# Editing a nanobody against a bacterial nitroreductase

The target is a bacterial nitroreductase: MMDAYTAVVSKRDRRTFRAEPVPREALSRILNAGRMAGSAKNRQPCRFVVVDDQAMKAKLAGYGDFSRWIADAAVNVVIVVPQDARDLDAGRAAQNMMIVANAAGLASCPVTLQRGDEAMALLGIPAGNRIAITVALGFPAAEGSAVAKEVADIQAMVAGPRIPLDGYVHRGGWQAGTQDR

The starting binder is a nanobody: QVQLQESGGGLVQAGGSLRLSCAASGRTLSNNAMGWYRQAPGKEREFVATIISEWVKLYADSVKGRFTISRDNAKNTVYLQMNSLKPEDTAVYYCAAKRFVGAADFTGPEQYNYWGQGTQVTVSS

The two are predicted to dock like this:
Amino acid sequence: MMDAYTAVVSKRDRRTFRAEPVPREALSRILNAGRMAGSAKNRQPCRFVVVDDQAMKAKLAGYGDFSRWIADAAVNVVIVVPQDARDLDAGRAAQNMMIVANAAGLASCPVTLQRGDEAMALLGIPAGNRIAITVALGFPAAEGSAVAKEVADIQAMVAGPRIPLDGYVHRGGWQAGTQDR
Amino acid sequence: QVQLQESGGGLVQAGGSLRLSCAASGRTLSNNAMGWYRQAPGKEREFVATIISEWVKLYADSVKGRFTISRDNAKNTVYLQMNSLKPEDTAVYYCAAKRFVGAADFTGPEQYNYWGQGTQVTVSS
């Protein structure tokens, strides 16, 4: 079993998928990972609409400005919250799903559907709700190969295209620069 | 590192069944994606099946429904159950392993670092 740190730091957003469906047991675990995300006062605001029908995926793909590629995902999980709920709860659920998918060998990427009202009408989502985010899932297609690497590969993954950790961390207050230049 | 040894090949009549085994040594397979590939004379090595994690398996279209990949972590062994064999299944079958550190395309043979020596499967008509 992949350890939690490896699952988190190795996750990359991937938008190119093979045609094979996500195995039922794997999808169940991914959805349950989303369900287990914490929420304020345990209100559990997230609901998941699972879209794997090809005709429905093709229609759904038209409702975002940058979403055409989700038609090729094996499944799209639409995360719905009450209109007044915070995006944080949906973000926690989505990230849980994507980390568990990665640990199982599956690709995922979140996407915004800017025409949310049309997507809600398509999916029969009642008024008083909104689509917070959608998670596309599937088997990854080739995007360049990665050869299996030694344990040091984890260090290379965390050194990737991110500013260094000390650029993220402010100690004692915002003005405290890690680069006391 | 990982050493892989296939067994279970042989001659079988069309419609018959065969079970291939791939025993690993050197270290455990539980953190590896495992695959089966085959190569017929004059052809390129072809993807057959992979087991990526407990819940995630993938098969070539040509074997789907007939072949089943499985793993026994206690025995450090991967299996390929081959049913309803056809003459087209005749090939040398190779076991392969890749350390699993995240999602990747596991169908390409270039993805795998460790290979067995192969076992011959011959399906007579």
């Amino acid at each position: 079993m992949m350890d939690a740190y490896t699952a988190v730091v190795s996750k990359r957003d991937r938008r190119t998928f093979r045609a094979e469906p996500v195995p039922r047991e794997a999808l169940s675990r991914i959805l349950n990972a989303g369900r287990m995300a914490g929420s304020a006062k345990n209100r559990q605001p997230c609901r998941f609409v699972v879209v794997d029908d090809q005709a429905m995926k093709a229609k759904l793909a038209g409702y975002g400005d940058f979403s055409r590629w989700i038609a090729d995902a094996a499944v799209n999980v639409v995360i719905v919250v009450p209109q007044d709920a915070r995006d944080l709860d949906a973000g926690r659920a989505a990230q849980n799903m994507m980390i568990v998918a990665n640990a199982a060998g599956l690709a995922s990427c979140p996407v915004t559907l800017q025409r949310g009202d049309e997507a809600m009408a398509l999916l029969g989502i009642p008024a008083g709700n909104r689509i917070a985010i959608t998670v596309a899932l599937g088997f990854p297609a080739a995007e360049g190969s990665a050869v299996a690497k030694e344990v040091a590969d984890i260090q290379a993954m965390v050194a990737g295209p991110r500013i260094p950790l000390d650029g993220y961390v402010h100690r004692g207050g915002w003005q405290a620069g890690t680069q006391d230049r | 590192q990982v050493q892989l040894q296939e067994s279970g090949g042989g001659l079988v009549q069309a419609g018959g069944s065969l079970r291939l085994s791939c025993a690993a040594s050197g270290r455990t397979l539980s953190n590896n994606a495992m695959g089966w590939y085959r190569q017929a004379p004059g052809k390129e090595r072809e993807f057959v099946a992979t087991i990526i994690s407990e819940w995630v398996k993938l098969y070539a279209d040509s074997v789907k429904g007939r072949f089943t990949i499985s793993r026994d972590n206690a025995k450090n062994t991967v299996y390929l159950q081959m049913n309803s064999l056809k003459p087209e299944d005749t090939a040398v079958y190779y076991c392969a392993a890749k350390r699993f550190v995240g999602a990747a395309d596991f169908t390409g043979p270039e993805q795998y670092n460790y290979w067995g020596q192969g076992t011959q499967v011959t399906v007579s008509s």

The nanobody starts out gripping its site with two loops. CDR2 lies across target E25, A26 and R29 and a hydrophobic patch of target A104, L106 and F139. CDR3 makes backbone hydrogen bonds to target S10, R14 and N102, and a salt bridge to target R18.

Every structure and outcome here is computed, not measured. Numbering runs sequentially along each chain, without an antibody scheme. Edits always refer to the binder, and each round is compared with the incumbent, the best design so far.

## Round 1: K57->T, F100->L and A104->R

Problem: Are K57->T, F100->L and A104->R likely to hurt the interaction?

Solution: No, they are predicted to help, and all three enter the incumbent.

In CDR3, binder A104 only grazes the target, whereas the longer arginine lies against target R14 and A148 and makes a backbone hydrogen bond to R14. Binder L100 keeps the phenylalanine's contact with target M2 but gives up target A103 and G105. In CDR2, position 57 stays peripheral.

Elsewhere, binder I52 gains target G105 and binder F106 gains target P140, while the hydrogen bonds to target S10 and N102 disappear. No single edit can take the credit.

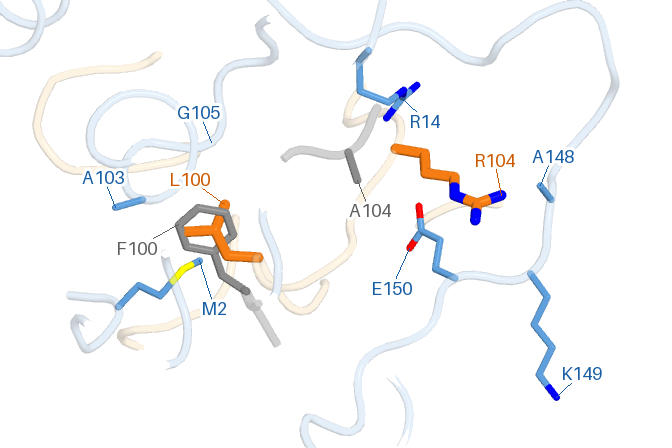
Binder A104->R and F100->L near target M2, R14 and A148, with old side chains gray, new ones orange and target residues blue. The close-ups each come from a single predicted structure, whose polar contacts are dashed; only those that persist from model to model count as bonds in the text.

## Round 2: I52->R

Problem: What does I52->R do to binding strength?

Solution: Predicted strength falls sharply, and the incumbent stays.

Binder I52, in CDR2, rests on target G105 and F139. With arginine, the nanobody cannot be placed reliably. A long, charged side chain probably suits this hydrophobic patch poorly.

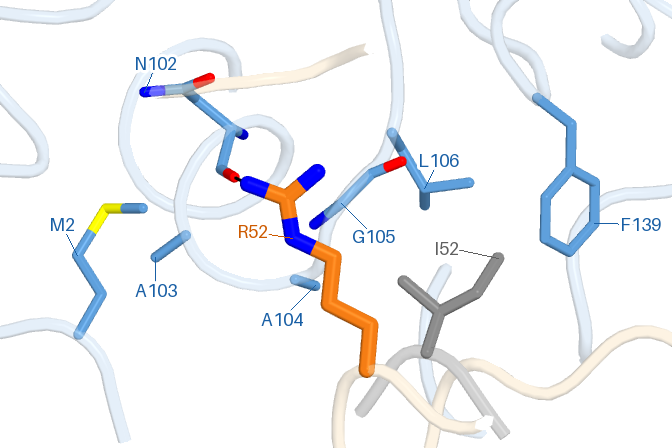
Binder I52->R beside target G105, L106 and F139.

## Round 3: D105->Y

Problem: Suppose D105->Y is introduced. Is binding predicted to drop?

Solution: Yes, it is predicted to drop, so aspartate stays.

In the incumbent, this CDR3 aspartate only brushes target R18 and P140 through A142. Tyrosine settles against target A142 and binder A103 gains contacts, but binder R104 loses target R14 and binder I52 loses target G105. The ring may shift the loop, and removing a negative charge near target R18 may also cost something.

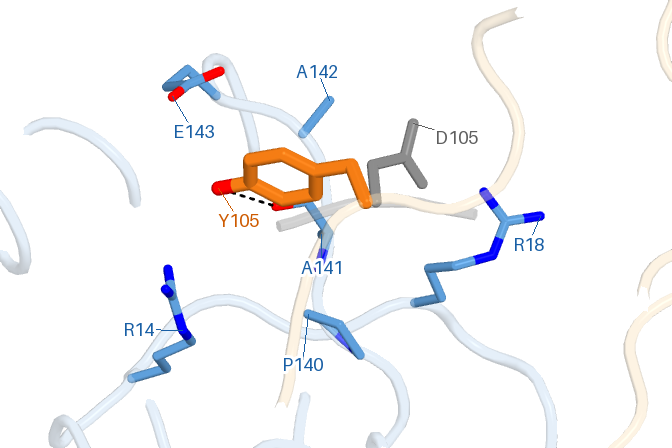
Binder D105->Y near target R18, P140 and A142.

## Round 4: S30->E and I52->V

Problem: Do S30->E and I52->V give a stronger binder, a weaker one or no change?

Solution: A weaker binder is predicted, and neither edit is kept.

In CDR1, glutamate turns serine's faint contact with target M1 into a hydrogen bond to its backbone, but binder N31 loses its own bond there. In CDR2, the shorter valine keeps target G105 and loses F139. The pair seems to trade one hydrogen bond for another while giving up hydrophobic contact.

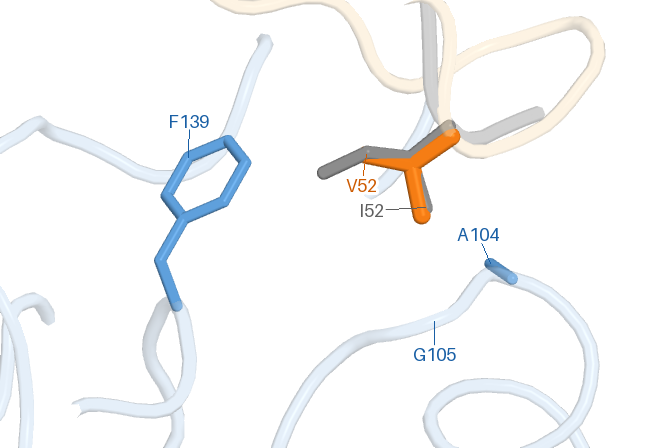
Binder I52->V beside target A104, G105 and F139.

## Round 5: K98->Y

Problem: Is K98->Y worth making?

Solution: Probably not. Binding is predicted to fall steeply, and the edit is dropped.

Binder K98, at the base of CDR3, has no lasting target contact, yet the tyrosine variant has no dependable bound position. Contacts do not explain this, though a bulky ring might disturb the loop's shape.

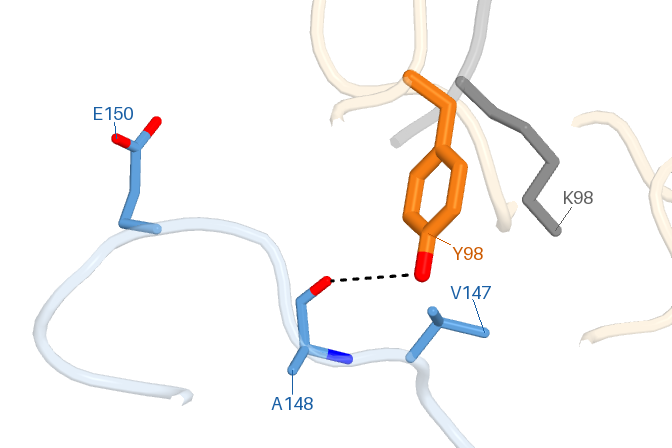
Binder K98->Y with target V147, A148 and E150.

## Round 6: R104->N

Problem: Should we expect R104->N to boost binding?

Solution: No, expect a large decline. Arginine stays.

Binder R104 lies along target R14 and A148, and with asparagine the modelled complex becomes uncertain. The hydrogen bond to target R14 uses the binder's backbone, so asparagine could in principle keep it. The short, polar side chain may instead fail to support this part of CDR3.

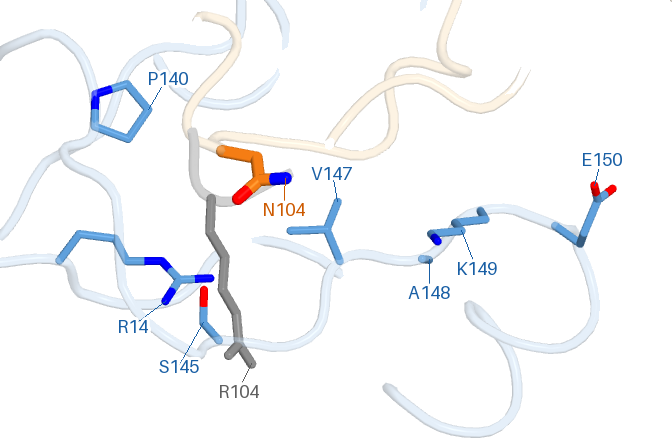
Binder R104->N near target R14, P140 and A148.

## Round 7: T57->L and R104->L

Problem: Would T57->L with R104->L hurt the interaction?

Solution: Yes, the pair is predicted to hurt it, and the incumbent holds.

Binder position 57 still only skims target F139. Binder L104 keeps target A148 but loses both the packing and the hydrogen bond with target R14, while binder L58 loses target R18. Leucine appears to replace only part of what arginine does, although the two edits cannot be separated.

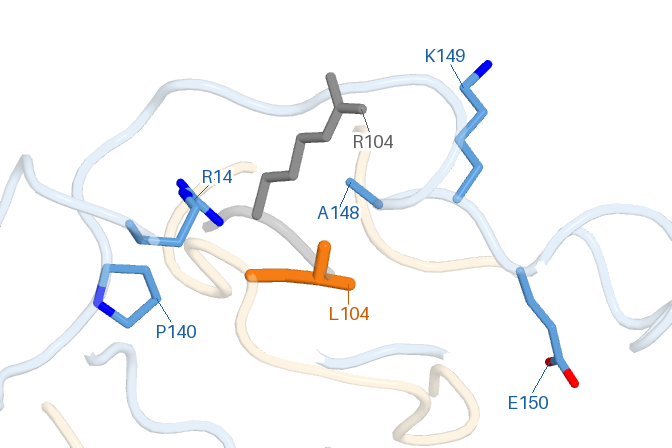
Binder R104->L near target R14, A148 and E150.

## Round 8: L58->R

Problem: How does L58->R affect binding strength?

Solution: Computed strength decreases greatly, so leucine stays.

Binder L58, in CDR2, sits against target R18, E20 and F139. Arginine might seem a partner for target E20, but the variant finds no convincing fit. Plausibly, its charge is unwelcome beside target R18 and the ring of target F139.

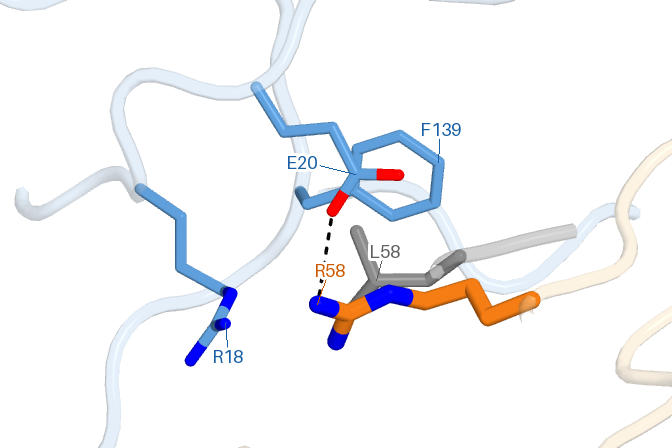
Binder L58->R beside target R18, E20 and F139.

## Round 9: K98->A

Problem: If K98->A is introduced, is binding predicted to drop?

Solution: No, it is predicted to rise, and A98 joins the incumbent.

Neither side chain holds a steady target contact, so the effect looks indirect. Binder V101 and A103 regain their backbone hydrogen bonds to target S10 and N102, and binder A103 takes over target G105 from binder I52. Binder R104 loses its hold on target R14, so that contact appears dispensable.

Alanine does better than lysine here, and tyrosine far worse, which suggests that a small residue lets CDR3 settle more favorably.

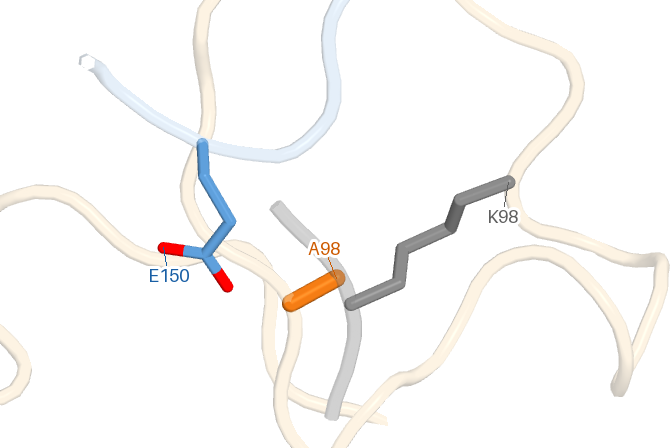
Binder K98->A with target E150.

## Round 10: W55->D, V56->F and A103->V

Problem: Where do W55->D, V56->F and A103->V together belong: stronger, weaker or unchanged?

Solution: Much weaker, by prediction. None is kept.

In the incumbent, binder W55 covers target E25 and A26, and binder V56 fits against target A104, L106 and F139. Binder A103 hydrogen-bonds through its backbone to target R14 and N102. The variant has no trustworthy placement. Repulsion from target E25 or crowding by either larger side chain could be responsible.

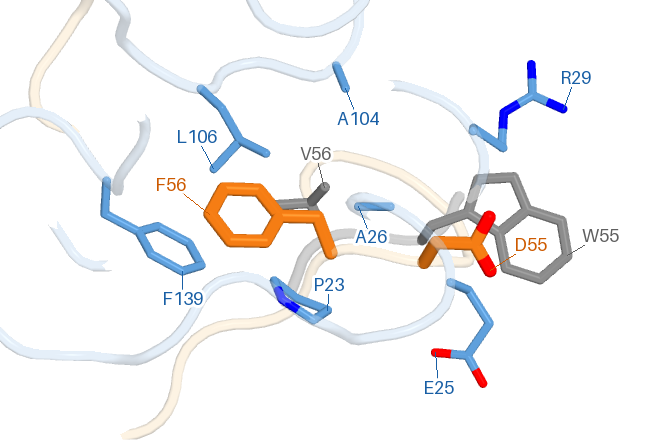
Binder V56->F and W55->D, laid onto the incumbent's pose, near target E25, A26, L106 and F139.

## Round 11: N32->D and G108->L

Problem: Are N32->D and G108->L worth a try?

Solution: Probably, yes. A gain in binding is predicted, and both are carried forward.

Binder position 32, in CDR1, has no persistent target contact before or after. In CDR3, leucine just reaches target A142, where glycine had no steady contact. So small a change does not explain the gain, and either edit could be its source.

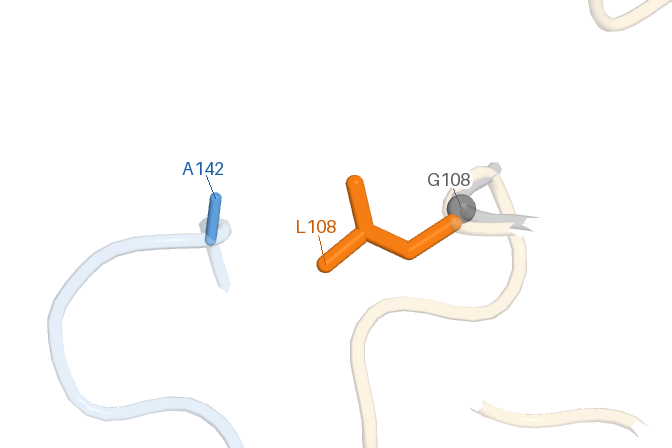
Binder G108->L beside target A142.

## Round 12: V56->T and A103->G

Problem: Should V56->T with A103->G boost binding?

Solution: No, expect a decline. The incumbent stands.

Threonine, similar in shape to valine, keeps its contacts, adds target P23 and hydrogen-bonds to the backbone of target A104. Binder G103 keeps the bond to target R14 but loses the one to N102, along with packing against target G105 and L106. Binder V101 also loses its bond to target S10. A looser CDR3 may outweigh the new CDR2 contacts, or the hydroxyl may be costly to bury.

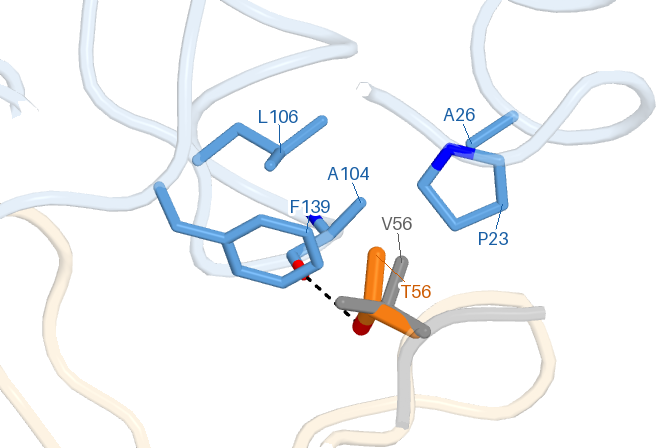
Binder V56->T among target P23, A104, L106 and F139.

## Round 13: L100->R and V101->I

Problem: Are L100->R and V101->I likely to harm the interaction?

Solution: No, it is predicted to stay about the same, and the incumbent remains.

In CDR3, arginine trades leucine's contact with target M2 for target G105 and a hydrogen bond to the backbone of target A103. Isoleucine keeps target M157 and adds T6, but the backbone bond to target S10 goes. Gains and losses seem to cancel.

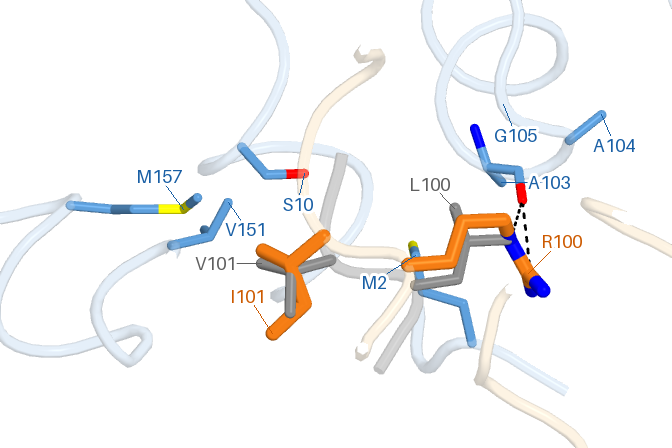
Binder V101->I and L100->R near target M2, S10, A103 and M157.

## Round 14: L58->W and G102->Q

Problem: What is the impact of L58->W and G102->Q on binding strength?

Solution: Modelled strength drops sharply, and both are discarded.

Binder L58 rests on target E20 and F139, while binder G102 passes lightly by target M2, S10 and N102. The variant cannot be positioned with confidence. Both edits add bulk, and replacing glycine also restricts the CDR3 backbone, so either could spoil the fit.

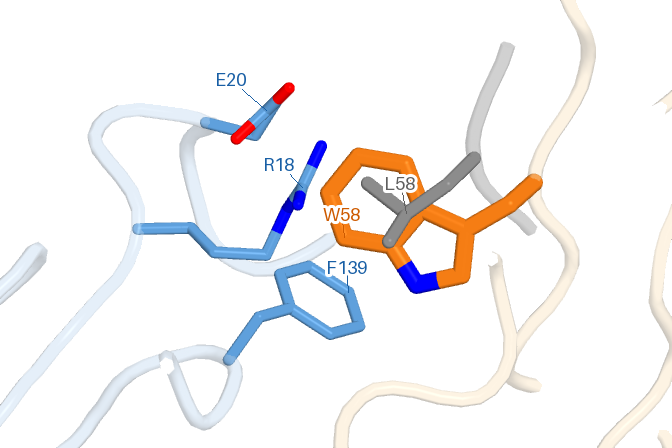
Binder L58->W beside target R18, E20 and F139.

## Round 15: V101->I, R104->G and T107->N

Problem: Assume V101->I, R104->G and T107->N are made. Is binding predicted to drop?

Solution: Yes, a large drop is predicted, and the incumbent is unchanged.

Binder I101 keeps valine's contacts and adds target T6 and V151. Position 104 touches the target only lightly either way. Binder N107 still lies against target R18 but lacks threonine's hydrogen bond, and binder D105 loses its salt bridge to the same arginine. The lost polar grip is a plausible cause, as is extra flexibility from glycine.

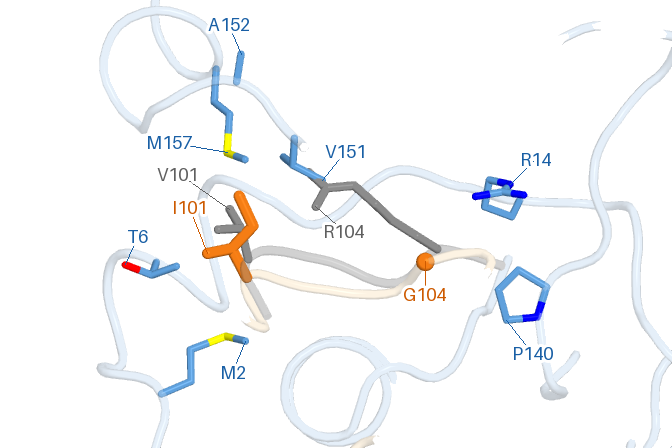
Binder V101->I and R104->G near target T6, R14, V151 and M157.

## Round 16: W55->Q

Problem: Does W55->Q count as stronger, weaker or no change?

Solution: A far weaker binder is predicted, so tryptophan stays.

In CDR2, binder W55 spreads across target E25, A26 and R29 on a helix. With glutamine, no reliable complex emerges. The broad ring probably supplies packing that a smaller, polar side chain cannot.

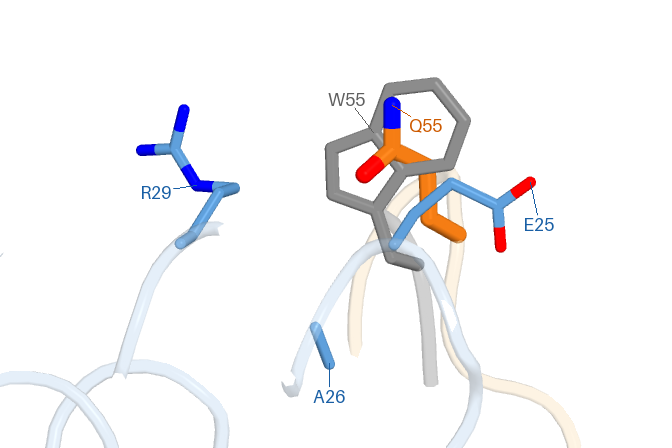
Binder W55->Q, laid onto the incumbent's pose, beside target E25, A26 and R29.

## The resulting design

The best design overall is the incumbent from round 11: QVQLQESGGGLVQAGGSLRLSCAASGRTLSNDAMGWYRQAPGKEREFVATIISEWVTLYADSVKGRFTISRDNAKNTVYLQMNSLKPEDTAVYYCAAARLVGARDFTLPEQYNYWGQGTQVTVSS

It carries N32->D, K57->T, K98->A, F100->L, A104->R and G108->L. It is predicted to bind far better than the start, and its interface is modelled with confidence.

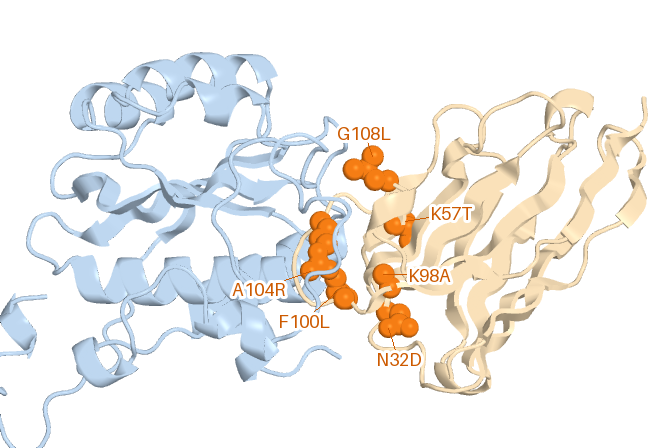
The whole final complex, with the target pale blue, the binder pale orange and side chains that differ from the start as orange spheres.

## What this target wants

In CDR2, the predictions favor hydrophobic side chains: binder W55 on the target helix, and medium-sized I52, V56 and L58 around target F139. Binder S53 adds a hydrogen bond to the backbone of target A104.

In CDR3, they favor a backbone that reaches target S10, R14 and N102 through binder V101 and A103, with compact G102 between them. Binder L100 and V101 cover target M2 and M157, though arginine and isoleucine together do about as well. Target R18 is best served by the negative charge of binder D105 and the hydroxyl of binder T107. A small alanine at binder 98 and a long arginine at binder 104 are favored despite little direct contact in the final model.

The predictions argue against arginine at binder 52 or 58, glutamine at 55, tyrosine at 98 or 105, and asparagine at 104. Extra bulk at binder 56, 58, 102 or 103 also looks risky, as does glycine at 103 or 104, although that evidence comes only from combined edits.